# Side-chain swaps in a nanobody against citrate lyase acyl carrier protein

The target was bacterial citrate lyase acyl carrier protein.

Target sequence: MKMGQAGTLESNDIIITVSEAEKGSGIQVELTSIVLPQFGQMIRHTLERVCQHEGVTDVLITASDKGALDYTIAARLKTALQRAGMI

Starting nanobody, numbered sequentially: QVQLQESGGGLVAAGGSLRLSCAASGNIFSIGAMGWYRQAPGKERELVASIFRRGTTAYADSVKGRFTISRDNAKNTVYLAMASLKPEDTAVYYCAAEEKRPGYVVVSEENDADYWGQGTQVTVSS

Here is the predicted structure of the unmutated complex.
Amino acid sequence: MKMGQAGTLESNDIIITVSEAEKGSGIQVELTSIVLPQFGQMIRHTLERVCQHEGVTDVLITASDKGALDYTIAARLKTALQRAGMI
Amino acid sequence: QVQLQESGGGLVAAGGSLRLSCAASGNIFSIGAMGWYRQAPGKERELVASIFRRGTTAYADSVKGRFTISRDNAKNTVYLAMASLKPEDTAVYYCAAEEKRPGYVVVSEENDADYWGQGTQVTVSS
């Protein structure tokens, strides 16, 4: 199973793990975060935009967020995808 | 609607162990994650451990290596095995659950969840 991880648990960072998901499952996100659950959609939106740009359609993303900025989230996800061999 | 019932709290000496249980009932298929929060006197509730439907777990730094969260799907029950207990672990422990959202589920460190249990007291004596 292809997996990749990037990031840290430091303040203003996010640690992201990606793994292949079943064809047709789409982008699935399991998130632990300092944000309230209803604001998780903003983080998911950033993750989804990176996947769309990189051509990744079916992926499980597990993340622990300590207040990362959108740029940081995008960079960590791209690196995790590269490390998993998905891009 | 989901109901959560905790059990297993009590008084234990420092260095000891306890296992907490949380049984879920009602619309359990809507749950994407379950977890444990704790609240010590005069403090805000804090996330202790969580487990997602797919089995991913996460822990607060203060309990990592000492606490283990697990799930028995047949019983719809989540467990928190607590070892090497310290007086600082004294708190009311609350079971919590988060509903799945389209394409994601979030466990919040900010003391917020969709469903809460009544709490069970854990007291660790020095």

All structures and outcomes described here were computed, not measured.

## Mutant 1: R54F+P102A+Y104I+S108P

In the starting nanobody, the first parent, R54 of CDR2 lay against target E30 and L60. In CDR3, P102 grazed target R44, Y104 rested on target V29, Q41 and R44, and S108 met target P37 and hydrogen-bonded to the V35 backbone.

With these swaps, predicted binding suffered greatly, and the parent was kept. No reliable pose emerged, so contacts could not explain the loss.

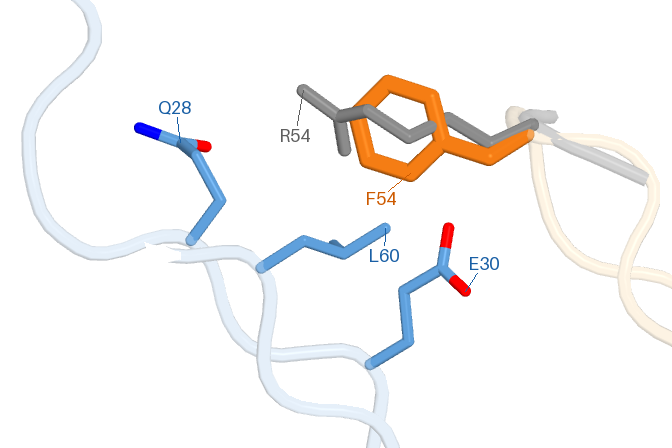
R54F laid onto the parent's pose, with the old side chain gray, the new one orange and target Q28, E30 and L60 blue. Each close-up shows one of several predicted models, with close polar atoms joined by dashes; the discussion ignores those that don't recur across predictions.

## Mutant 2: R101Y+Y104S

In CDR3, R101 had no stable contact, whereas Y104 lay against target V29, Q41 and R44.

Judged against the parent, the mutant's modelled hold was far looser. It could not be placed with confidence. Serine may have been too small to replace the ring, although R101Y could also have contributed.

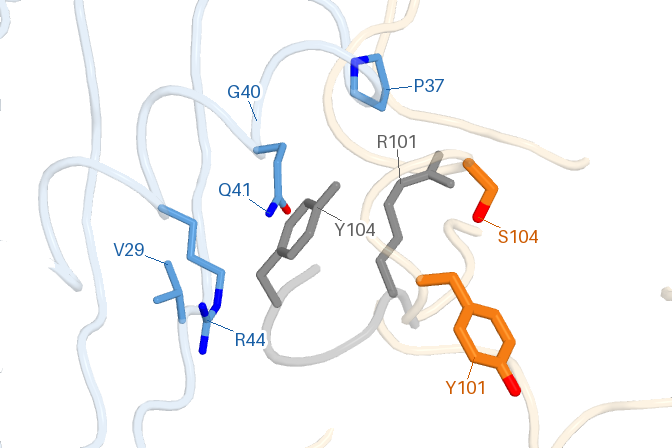
Y104S and R101Y laid onto the parent's pose, near target V29, Q41 and R44.

## Mutant 3: R53S+K100T+P102G

Neither R53 in CDR2 nor K100 in CDR3 touched the target steadily, and P102 only brushed target R44.

After these swaps, the complex was predicted to form more readily, and the mutant became the parent. S53 grazed target E30, G102 grazed target I27 and R44, and T100 remained free. Binder R101 gained a backbone hydrogen bond with target R44, while Y104 gained packing and a hydrogen bond with target E48. Glycine's flexibility may have let the loop settle, though its effect was not isolated.

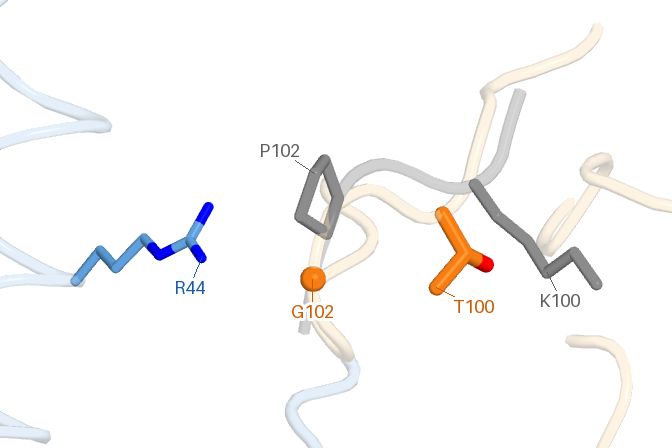
P102G and K100T, with target R44.

## Mutant 4: Y104F+V107H+E109T

Binder Y104 touched target V29, R44 and E48. V107 paired its backbone with target L31 and S33, and E109 paired with target S33, lay against I34 and formed a salt bridge with K66.

Computed binding was sharply diminished, and the parent stayed. Although no dependable pose was found, losing the tyrosine hydroxyl and the glutamate charge could have removed useful polar contacts.

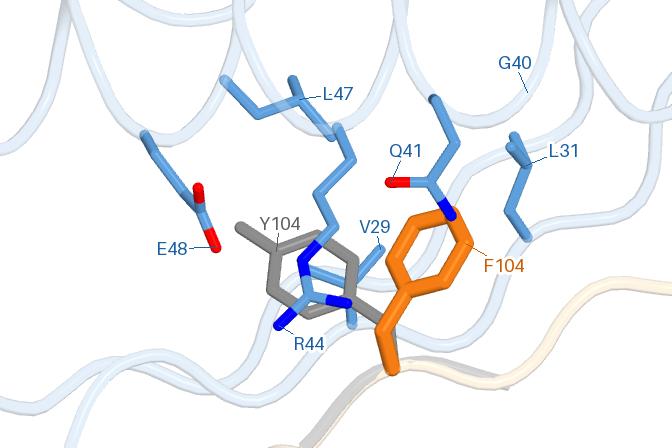
Y104F among target V29, L31, R44 and E48.

## Mutant 5: V107T+E109Q

Both CDR3 residues paired with the target strand, V107 at L31 and S33 and E109 at S33. E109 also formed the salt bridge to target K66.

Predicted binding suffered badly, and the swaps were dropped. The backbone pairing survived and T107 hydrogen-bonded to target T32, but the salt bridge vanished and the pose shifted. Binder F52 lost target L31, and R101 lost its bond to target R44. Glutamine has nearly the shape of glutamate, so the missing charge was a plausible cause, alongside the added polarity at 107.

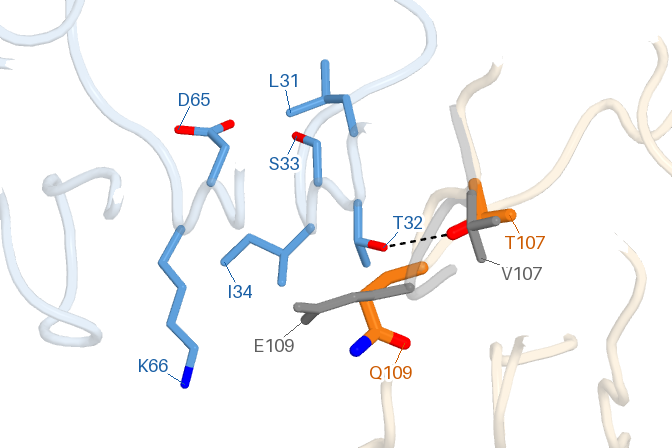
E109Q and V107T beside target T32, S33, I34 and K66.

## Mutant 6: F52I+G102V+Y104D

F52 of CDR2 covered target E30 and L31. Binder G102 skimmed target I27 and R44, and Y104 engaged target V29, R44 and E48.

Relative to the parent, which was retained, the expected grip was much looser. The model gave no trustworthy pose. Aspartate near target E48 might have been repelled, and valine might have restricted the loop.

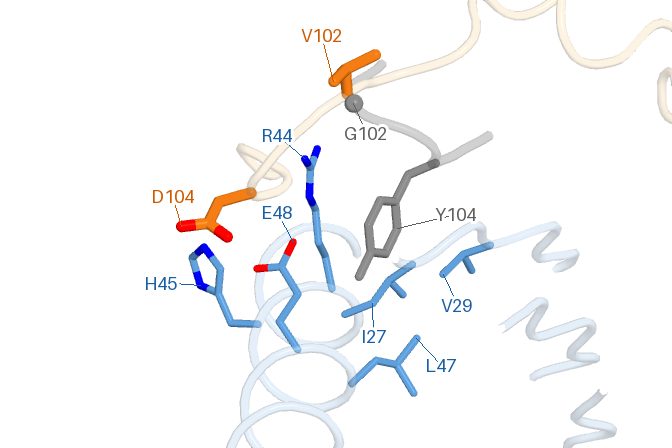
Y104D and G102V laid onto the parent's pose, near target I27, V29, R44 and E48.

## Mutant 7: T56V+V105L+V107M

T56 of CDR2 hydrogen-bonded to target E30 and touched T62. Binder V105 and V107 paired along the target backbone at V29, L31 and S33.

So altered, the binder was expected to form its complex far less readily, and it was set aside. Its placement was uncertain. Beta-branched valine favors extended strands, so replacing both valines may have weakened the pairing; T56V also removed a bonding hydroxyl.

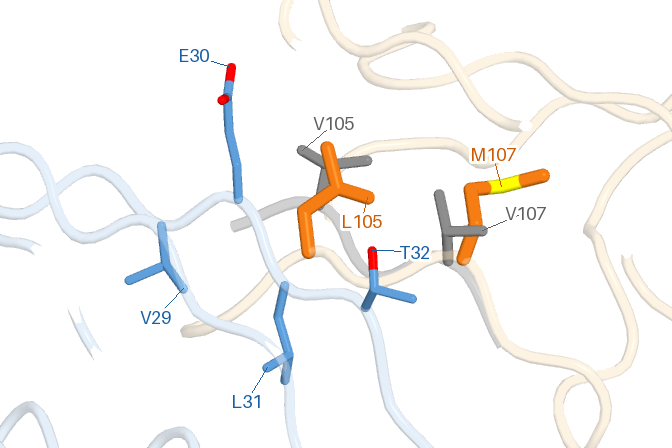
V105L and V107M laid onto the parent's pose, along target V29 to T32.

## Mutant 8: G103K+S108R

In CDR3, G103 bonded backbone to backbone with target V29, and S108 now only grazed target S33 and V35.

The pair greatly diminished modelled binding and was discarded. K103 kept its backbone bond and reached target S25 and Q28, while R108 met target P37. However, the pose moved, separating binder F52 from target L31 and breaking hydrogen bonds to target R44 and E48. Accommodating the long side chains apparently cost more than their contacts returned.

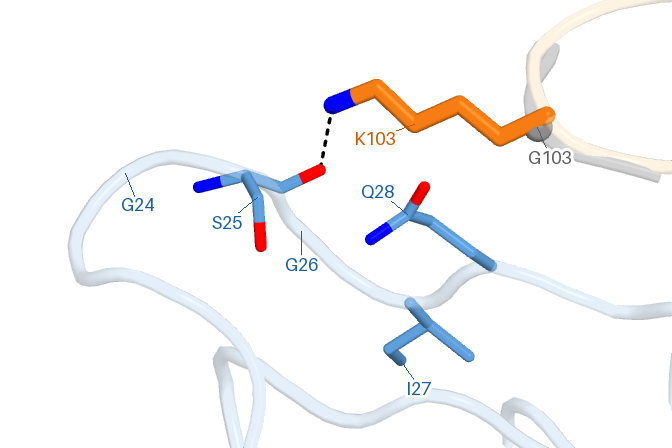
G103K beside target G24 to Q28.

## Mutant 9: Y104L+V105F+E109Q

Binder Y104 contacted target V29, R44 and E48, V105 paired with the target strand and leaned on E30, and E109 bridged to target K66.

Binding suffered heavily in the prediction, leaving the parent in place. Without a credible pose, the cause remained open, although E109Q had also accompanied the loss in mutant 5.

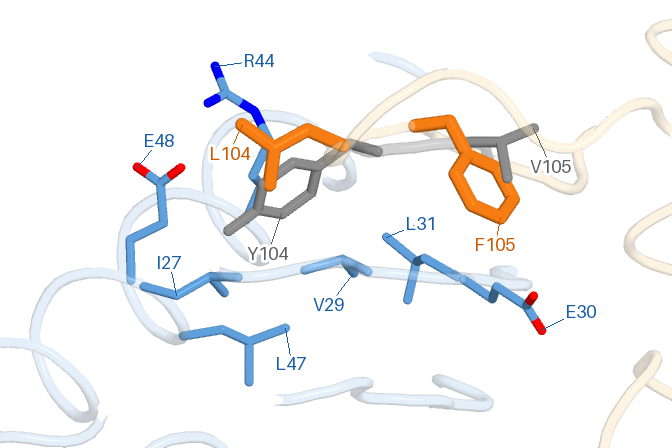
V105F and Y104L near target V29, E30, L31 and R44.

## Mutant 10: S108Y+E110N

Both CDR3 residues made only glancing contacts, S108 with target S33 and V35, and E110 with target I34.

Compared with the parent, this mutant had a firmer predicted hold, and it was carried forward. Y108 spread across target V35, L36, P37 and G40, and N110 hydrogen-bonded to the target I34 backbone. Binder E109 gained contact with target T32, while Y104 lost its bond to target E48. The broad ring probably covered a largely nonpolar patch that serine could not, though N110 may have shared the credit.

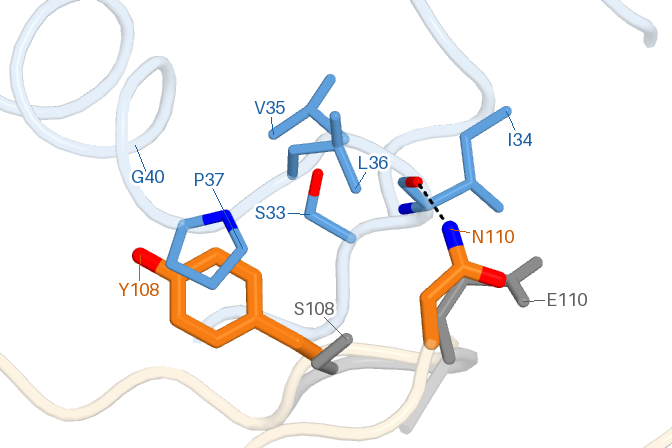
S108Y and E110N with target I34, V35, L36, P37 and G40.

## Mutant 11: S30N+A58N+E98D+D112G

S30 in CDR1 and E98 in CDR3 had no lasting contacts. A58 in CDR2 brushed target T32, and D112 in CDR3 rested on target P37.

With this set, the complex was computed to form more readily, making the mutant the new parent. N58 hydrogen-bonded to target T32, G112 only grazed target P37, and N30 and D98 stayed clear. Binder Y108 gained a bond to the target P37 backbone. Meanwhile, binder T56 and N110 lost their hydrogen bonds, and E109 left target T32. Asparagine's polar reach at 58 or a better-seated Y108 may have outweighed those losses.

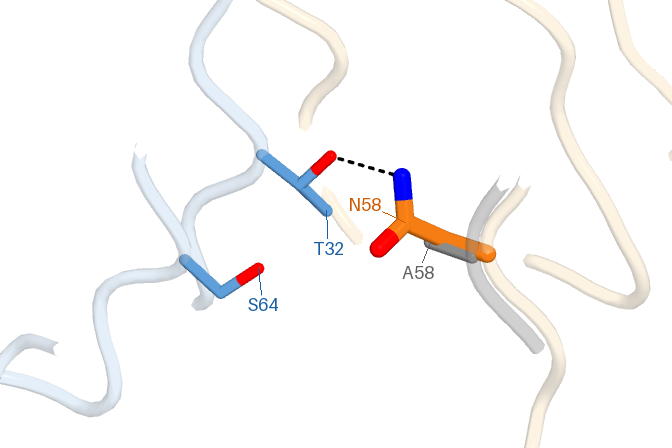
A58N beside target T32 and S64.

## Mutant 12: S53T+G103R+V107Q

Binder S53 skimmed target E30, while G103 and V107 made backbone bonds to the target strand.

Predicted binding was strongly diminished, and the parent was unchanged. The backbone bonds persisted, T53 made no steady contact, and R103 stretched along target S25 to Q28. These contacts did not explain the loss, although position 103 may need a backbone shape that glycine adopts most easily.

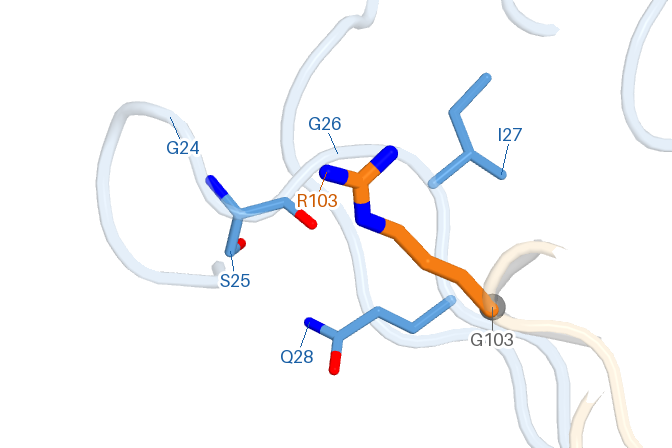
G103R alongside target G24 to Q28.

## Mutant 13: V105T+Y108T

Binder V105 paired with target V29 and L31 and leaned on E30, while Y108 covered target V35, L36, P37 and G40.

With threonine at both sites, computed binding suffered severely, and neither swap was kept. T105 retained the pairing but left target E30, and T108 reached only target P37. Binder T56 regained its bond to target E30, which seemingly could not make up for the reduced packing.

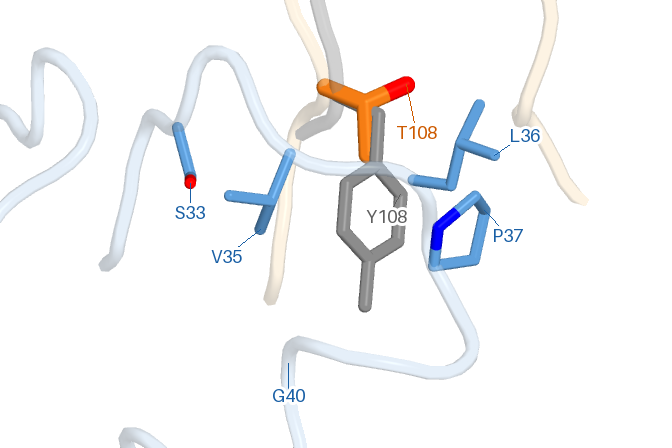
Y108T near target V35, L36, P37 and G40.

## Mutant 14: F29S+S53R+Y108L

F29 of CDR1 had no stable target contact, and binder S53 grazed target E30. Y108 covered the patch around target P37 and bonded to its backbone.

The modelled hold was far looser than that of the parent, which remained. S29 stayed free and R53 still grazed target E30, but L108 touched only target P37. Binder G102 lost its bond to target R44, and Y104 exchanged target L31 and G40 for E48. Hydrophobicity alone appeared insufficient at 108, though the other swaps may have mattered.

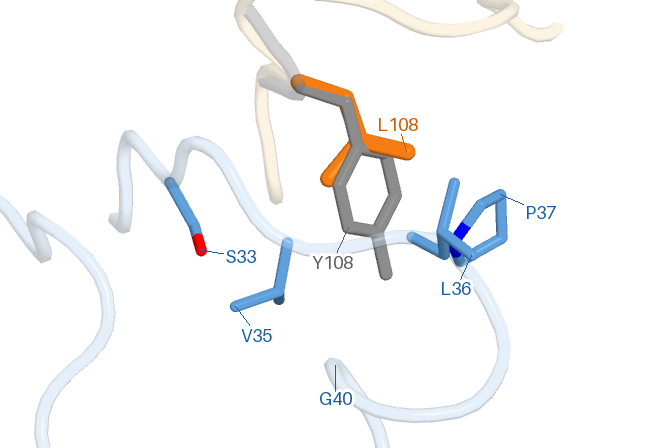
Y108L with target V35, L36, P37 and G40.

## Mutant 15: G102Y+G103R+V105T+E109L

These CDR3 residues all made backbone hydrogen bonds, G102 to target R44 and the others to the target strand. V105 also touched target E30, and E109 bridged to target K66.

Once they were swapped, the complex was predicted to form much less readily, so the parent stood. The backbone bonds held, and R103 reached target S25, I27 and Q28. However, T105 left target E30, L109 could not bridge to target K66, and binder R54 lost its salt bridge with target E30. Strand pairing apparently needed side-chain support.

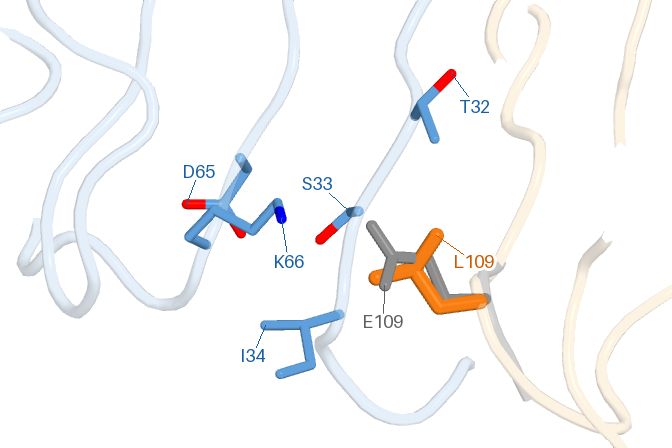
E109L near target S33, I34 and K66.

## Mutant 16: F52L+N58S

In CDR2, F52 lay over target E30 and L31, and N58 hydrogen-bonded to target T32.

Expected binding was greatly diminished, and the mutant was rejected. No convincing pose was obtained, but the smaller side chains may both have fallen short of the target strand.

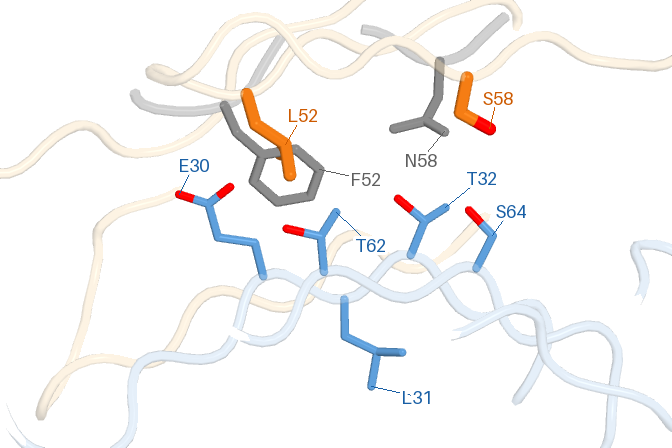
F52L and N58S facing target E30, L31 and T32.

## Mutant 17: S50Q+F52Y+R54L+Y104D

In CDR2, S50 brushed target T32, F52 covered target E30 and L31, and R54 touched target L60 and formed a salt bridge with E30. Binder Y104 lay on target V29, L31 and R44 and bonded to the G40 backbone.

Predicted binding suffered steeply, and the parent was retained. The pose was unresolved, though losing both the charge at 54 and the ring at 104 was plausibly costly.

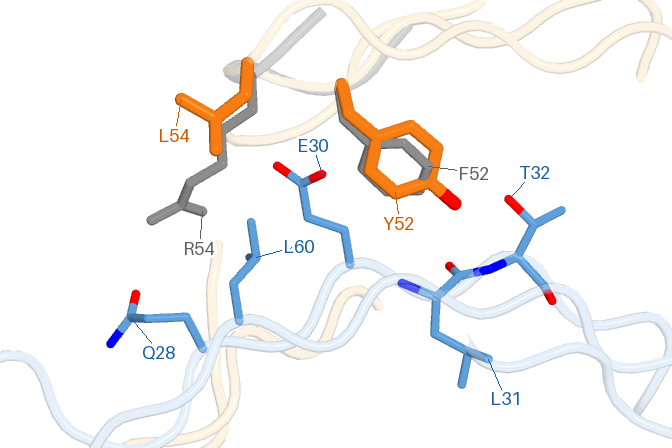
F52Y and R54L laid onto the parent's pose, near target E30, L31 and L60.

## Mutant 18: D98N+Y104W+Y108D+N111G

In CDR3, D98 had no steady contact and N111 skimmed target P37. Y104 contacted target V29, L31, G40 and R44, and Y108 covered the patch around target P37.

Beside the parent, the mutant had a much looser computed hold and was not adopted. W104 reached target L47 and E48 but gave up L31 and G40, and D108 retained only target L36 and P37. N98 and G111 were free. Binder V106, V107 and E109 gained packing, but R101 and G102 lost their bonds to target R44. The larger ring may have displaced the loop, and aspartate probably suited the nonpolar patch poorly.

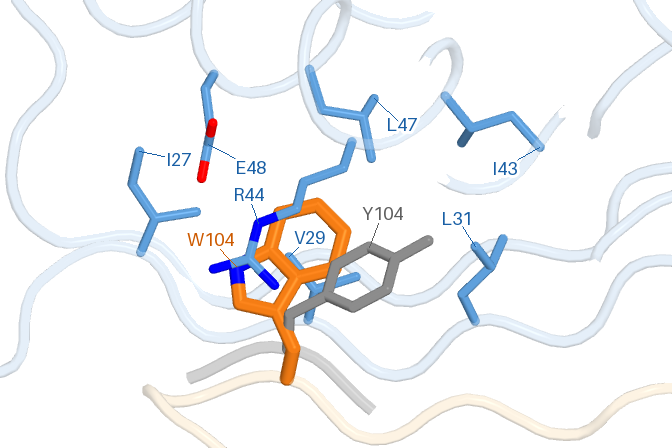
Y104W among target V29, L31, R44, L47 and E48.

## The final design and what the target wants

The best design was mutant 11, carrying S30N+R53S+A58N+E98D+K100T+P102G+S108Y+E110N+D112G. It was predicted to bind far better than the starting nanobody, with a confidently modelled interface.

Final sequence: QVQLQESGGGLVAAGGSLRLSCAASGNIFNIGAMGWYRQAPGKERELVASIFSRGTTNYADSVKGRFTISRDNAKNTVYLAMASLKPEDTAVYYCAADETRGGYVVVYENNGADYWGQGTQVTVSS

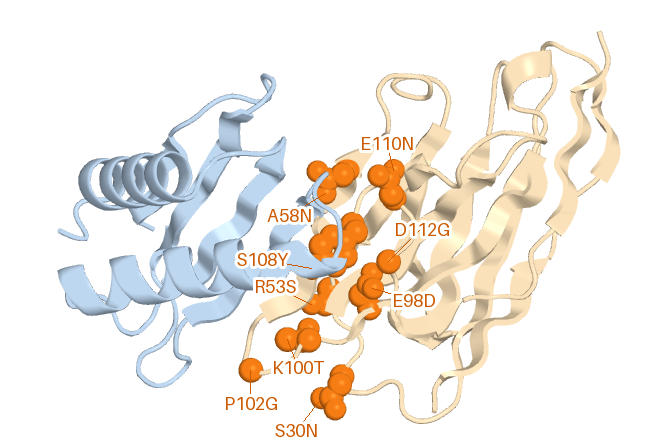
The final complex, with the target pale blue, the binder pale orange and side chains that differ from the start as orange spheres.

The predictions favored a CDR3 that paired its backbone with target V29, L31 and S33, using glycine at 103, valines at 105 and 107, and a glutamate at 109 to meet target K66. They also favored tyrosines at 104, against target V29, L31 and R44, and at 108, over the patch around target P37. Binder V106 added packing on target L31, while R101 and a flexible G102 made backbone bonds to target R44. In CDR2, the preferred set was an aromatic F52 on target E30 and L31, a positive R54 by target E30, and a polar N58 by target T32.

The predictions disfavored mutants with long basic residues at 103, replacements for Y104, F52 or the paired valines, nonaromatic residues at 108, or neutral ones at 109. Extra contacts seldom compensated for disturbing these positions. Because no swap was tested alone, each preference remained an inference from combinations.